A nanobody against a HicB family antitoxin

The nanobody covers a surface where a helical stretch of its target lies beside a set of strands. The helical side offers acidic residues and a hydrophobic patch built around tyrosines, while the strands and nearby loops offer a histidine and exposed backbone. The target is a HicB family antitoxin from a type II toxin-antitoxin system of Oscillatoriales.

Target sequence: MVQGDRDIMLTYKGYTGNIEVDTDSRMFHGSVLDVKDVIAYHGSSYEELEQDFRGAIDDYLEYCRELGETLDKSLF

Starting nanobody: QVQLQESGGGLVQPGGSLRLSCAASGDVRRIYLVGWYRQSPGKQRELVATIRRSGSKNHVYSVKGRFTISRENAKNAWYLQMNSLKPEDTGVYYCHANALGAGDSWGQGTQVTVSS

Folding the sequences together gives this model.
Amino acid sequence: MVQGDRDIMLTYKGYTGNIEVDTDSRMFHGSVLDVKDVIAYHGSSYEELEQDFRGAIDDYLEYCRELGETLDKSLF
Amino acid sequence: QVQLQESGGGLVQPGGSLRLSCAASGDVRRIYLVGWYRQSPGKQRELVATIRRSGSKNHVYSVKGRFTISRENAKNAWYLQMNSLKPEDTGVYYCHANALGAGDSWGQGTQVTVSS
């Protein structure tokens, strides 16, 4: 389900992500914007998509801390 | 800096099973997302399933209940268990990985053919 407005966004902990619908896979999906690494998320519903978006960011941030990495967040 | 090698493809009858394997080498400790994709003749490559470093999994609608992605940490390996295969599952299956600071990597692909 694409509304034709690419400015509908998810936000969490200062990150922003897009929302797209893939009719072939019947899945909502997206990726975090303006970040060097790919942080992708998926869901069969908007609620699942939002939960996966938040989980993806939390997992990525924890992983970065474990490796001693600093995220390059170009939104600033 | 991450190399991926798929295996386990083949010819199978409808209703059959296959297990695809993806072995990673290089800077594997930085991998945070692995996925399986497939490409049927004349179509674009499409997502099948993903697994995060945390173990969280996603499967596309057409394979839910039939395919399962999994990981074996000790071997730096990921798997796609494919059950109840259908002719429409035919295609080249690719392993894909995202690694922190290294971008994405793709394997060479393994052919899966479901035909009677």

Numbering runs sequentially along each chain and follows no antibody scheme. Every structure and binding outcome here is a computed prediction, and none comes from an experiment. Each step makes one mutation in the parent, meaning the best design so far, and is compared with it.

Step 1 makes R53A in CDR2, and the design ranks about level with the parent. The arginine lies against target Y63 and forms a salt bridge with target E66. Alanine keeps the Y63 contact but gives up the bridge, and a hydrogen bond from binder K64 to target S44 also disappears. Neither polar link seems essential, but with no gain, R53 stays.

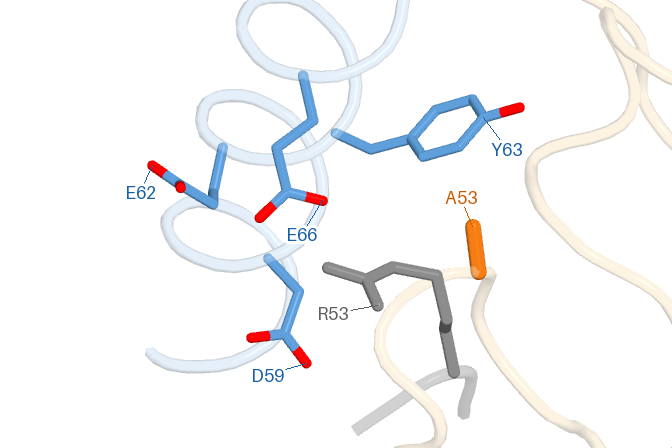
R53A beside target Y63 and E66, with the old side chain in gray, the new one in orange and target residues in blue. Throughout, dashed lines are the polar contacts of just the one model drawn; the text goes by what most predictions agree on, which may be fewer bonds.

Step 2, N58D in CDR2, is expected to hurt. The asparagine rests on target H42 and hydrogen-bonds to target D52, whereas the mutant cannot be placed reliably on the target. A likely cause is repulsion, since aspartate brings a negative charge next to that acidic partner. N58 is retained.

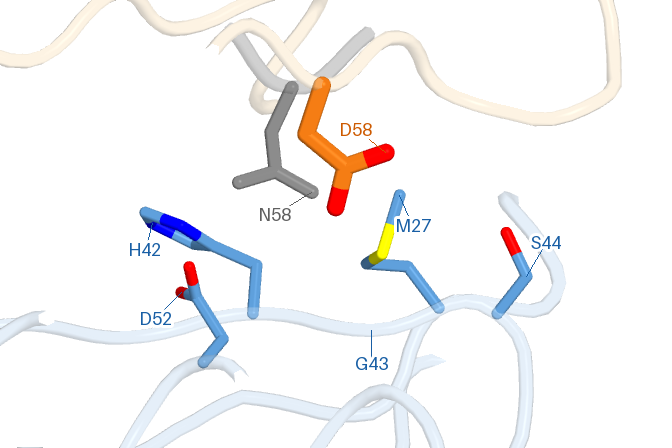
N58D with target M27, H42 and D52.

In step 3, Y32N in CDR1 is predicted to be tolerated, with no real change in rank. The tyrosine contacts target V38, Y60 and Y63 and hydrogen-bonds to the V38 backbone, while asparagine only grazes target V38 and D59. Nearby, binder R30 trades its salt bridge with target E69 for contact with target Y63, which binder I31 and R53 let go. Binder R52 and L100 gain contacts with target D59 and D37, respectively. These gains may offset the losses, and the parent stands.

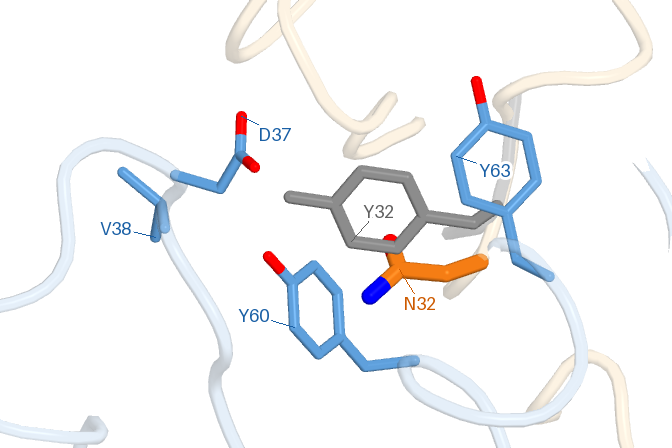
Y32N among target D37, V38, Y60 and Y63.

Step 4 tries L33I in CDR1, which ranks worse and is dropped. Leucine only brushes target A40, and the isoleucine design has no dependable bound model. So faint a contact does not explain the result, though a side chain that branches close to the backbone may fit poorly here.

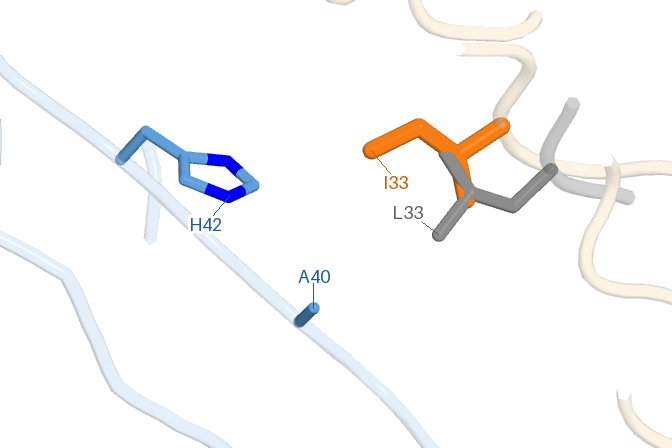
L33I near target A40 and H42.

Step 5, S54A in CDR2, leaves the ranking essentially unchanged. Serine and alanine both just reach target D59, so the hydroxyl appears to add little in this parent. The serine remains.

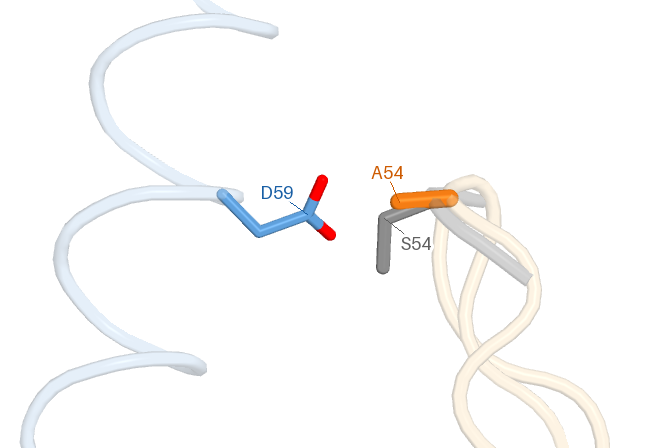
S54A next to target D59.

Step 6 makes N58I, which is predicted to be neutral. Isoleucine gives up the hydrogen bond to target D52 and the contact with target H42, and instead lies against target E48 and D52. This suggests that the trouble with aspartate is its charge, since the hydrogen bond can be spared. The parent keeps N58.

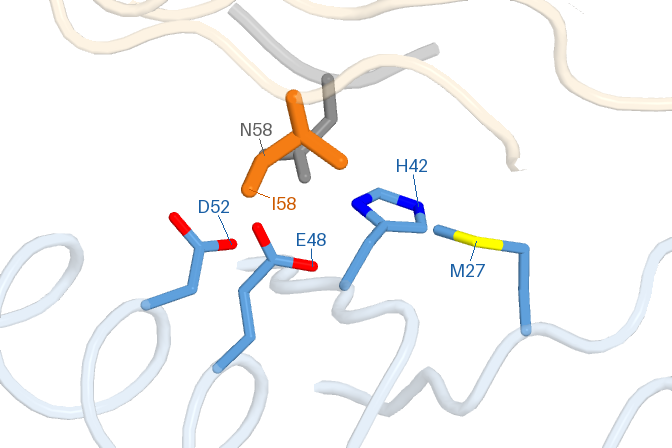
N58I with target H42, E48 and D52.

With L33S, in step 7, the design ranks better. Serine makes no consistent contact with the target, where leucine skims target A40, but its neighbors change. Binder R52 loses a hydrogen bond to the target A40 backbone and gains a salt bridge with target D59, and binder S54 settles against D59 too. A small residue may give CDR2 room that leucine and isoleucine deny it. L33S is carried forward.

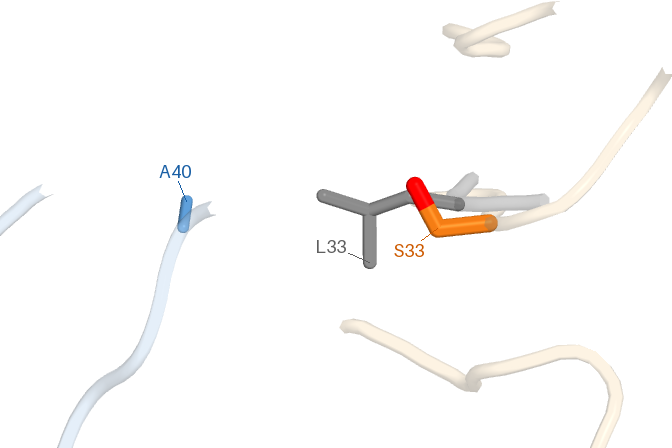
L33S near target A40.

Step 8, R52L in CDR2, is predicted to be severely damaging. In the parent, this arginine forms salt bridges with target D52 and D59 and lies across target A56 and D59. With leucine, no convincing complex emerges. A hydrophobic side chain cannot pair with either carboxylate, which probably accounts for the fall, and R52 stays.

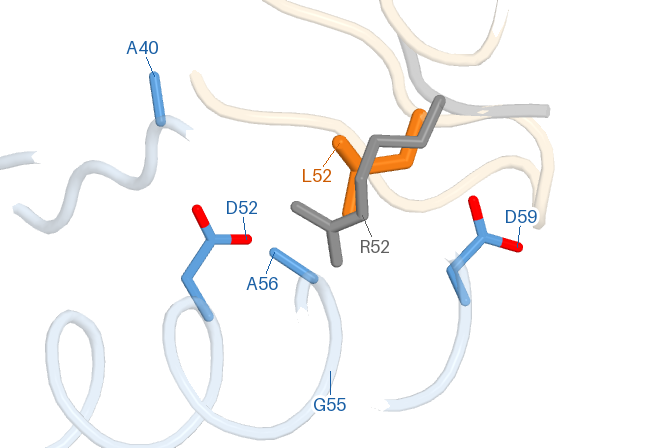
R52L facing target D52, A56 and D59.

Step 9 tries R52T, and it ranks far worse. The threonine design has no trustworthy placement, so the parent is kept. Threonine is polar but short and uncharged, which suggests that polarity alone cannot replace an arginine spanning the target's aspartates.

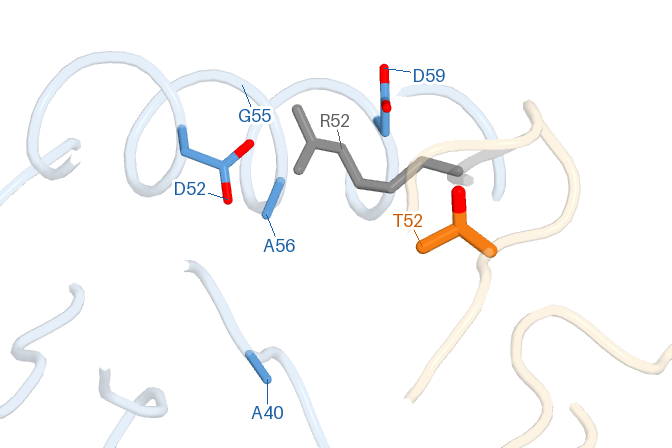
R52T facing target D52, A56 and D59.

In step 10, T50H in CDR2 ranks about the same as the parent. Threonine scarcely reaches target H42, while histidine sits against it. Added contact need not improve a design, perhaps because burying a polar ring has its own cost. The mutation is not adopted.

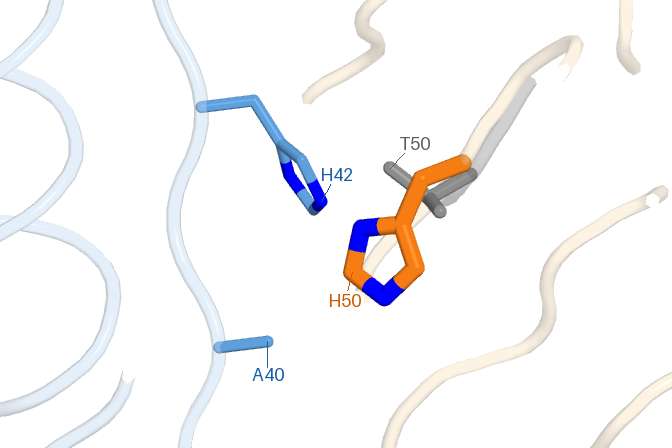
T50H beside target A40 and H42.

Step 11 makes Y32M, which is expected to hurt. Methionine keeps contact with target Y63 and reaches target D59, but loses the tyrosine's contacts with target D37, V38 and Y60. The backbone hydrogen bonds of binder R29 and R30 to target Y63 also go, as does the packing of binder R53 there. Gains by binder L47, T50 and R52 along the target's strands apparently do not compensate. Y32 remains.

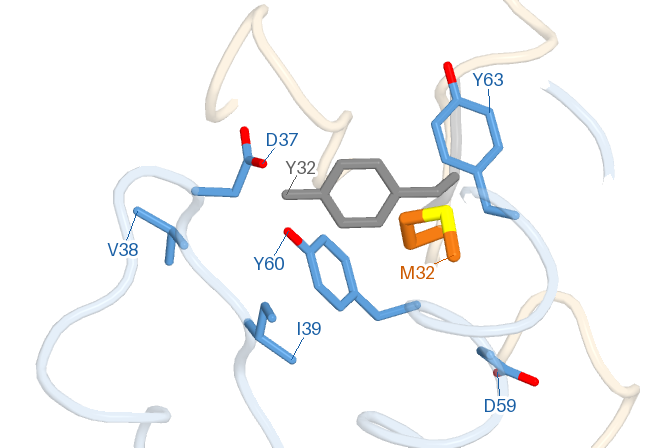
Y32M among target V38, D59, Y60 and Y63.

Step 12, L100I in CDR3, is predicted to be advantageous. Both side chains nestle against target Y60, Y63, C64 and L67. Isoleucine no longer touches target E69, and binder R30 loses its backbone hydrogen bond to target Y63. These losses do not explain the gain, although isoleucine's shape may suit the hydrophobic patch better. The parent now carries L33S and L100I.

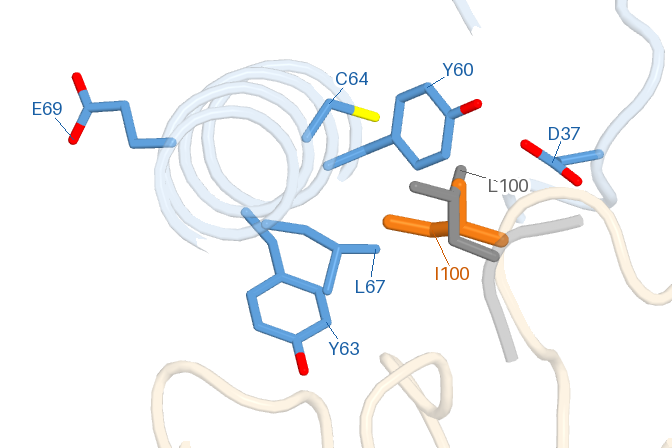
L100I against target Y60, Y63, C64, L67 and E69.

R52I, in step 13, ranks far worse and is discarded. The arginine's bridges to target D52 and D59 cannot be made by isoleucine, and the model finds no reliable bound arrangement. As with leucine and threonine, the likely problem is the loss of positive charge and reach.

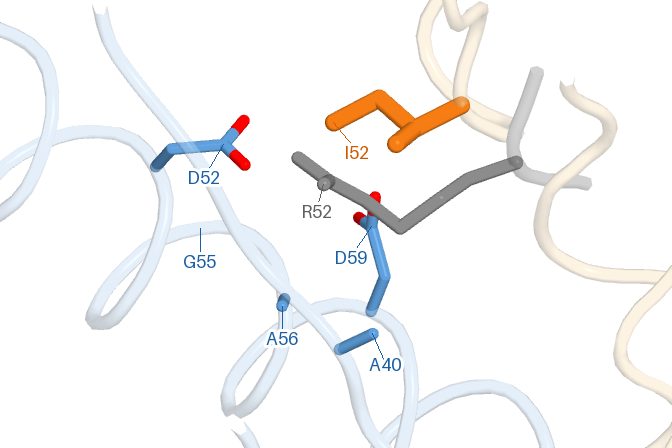
R52I facing target D52, A56 and D59.

Step 14 makes I100E, which is expected to hurt greatly. Isoleucine covers target Y60, Y63, C64 and L67, whereas the glutamate design cannot be positioned with confidence. Stripping water from a carboxylate to bury it in a hydrophobic patch is costly, and nearby target D37 may add repulsion. I100 is kept.

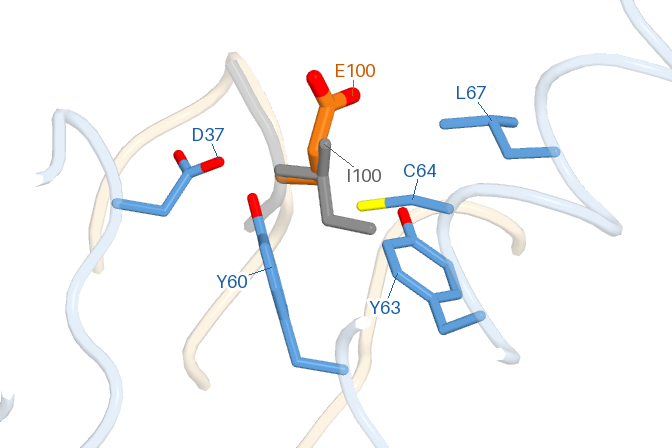
I100E with target D37, Y60, Y63, C64 and L67.

In step 15, G101Y in CDR3 is predicted to be tolerated without benefit. The backbone hydrogen bond to target D37 survives, and the new ring leans on that residue too. However, binder Y32 loses contact with target Y63, and binder N98 with target V38. The exchange seems to cancel out, and glycine stays.

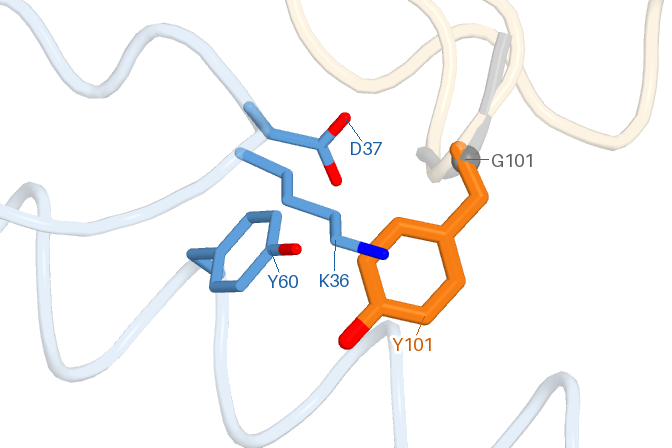
G101Y near target K36, D37 and Y60.

Step 16 tries Y32H, and the design ranks worse. Histidine preserves the hydrogen bond to the target V38 backbone and the contacts with target Y60 and Y63, but its smaller ring no longer lies against target D37 and V38. Binder K64 also loses its hydrogen bond to target S44. Keeping the bond to V38 is evidently not enough, and the parent is unchanged.

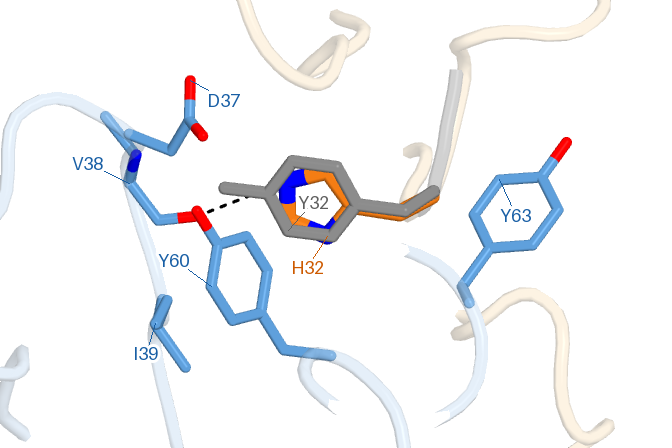
Y32H among target D37, V38, Y60 and Y63.

Step 17 makes Y32F, which ranks better and is kept. Without the hydroxyl, the ring gives up the hydrogen bond and its contacts with target D37, V38 and Y63, and rests on target D59 and Y60. Binder R52 no longer packs against target D59 but keeps the salt bridge. A nonpolar ring may suit this helical surface better than flexible methionine or polar histidine. Still, asparagine is tolerated in an earlier parent, so the contacts give no simple rule for this position.

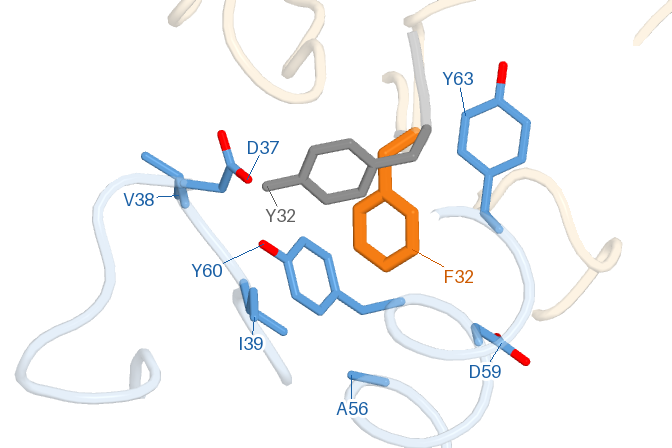
Y32F among target V38, D59, Y60 and Y63.

The best design combines Y32F, L33S and L100I. It ranks far better than the start, and its interface is predicted with moderate confidence.

Final nanobody: QVQLQESGGGLVQPGGSLRLSCAASGDVRRIFSVGWYRQSPGKQRELVATIRRSGSKNHVYSVKGRFTISRENAKNAWYLQMNSLKPEDTGVYYCHANAIGAGDSWGQGTQVTVSS

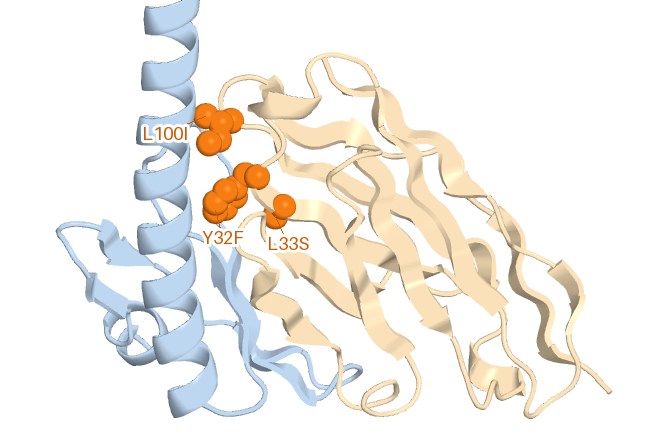
The final complex, with the target in pale blue, the binder in pale orange and the side chains from Y32F, L33S and L100I as orange spheres.

The predictions favor a binder with two anchors. One is arginine at binder position 52, pairing with target D52 and D59. The other is a branched hydrophobic residue at binder position 100, preferably isoleucine, on the patch formed by target Y60, Y63, C64 and L67. In CDR1, they favor phenylalanine at 32, against target D59 and Y60, and a small serine at 33. Binder positions 50, 53, 54 and 101 accept the substitutions tried, and 58 accepts either asparagine or isoleucine. The choices predicted to be most damaging are shorter, uncharged residues at binder position 52 and glutamate at 100. Aspartate at 58, isoleucine at 33, and methionine or histidine at 32 are also expected to hurt.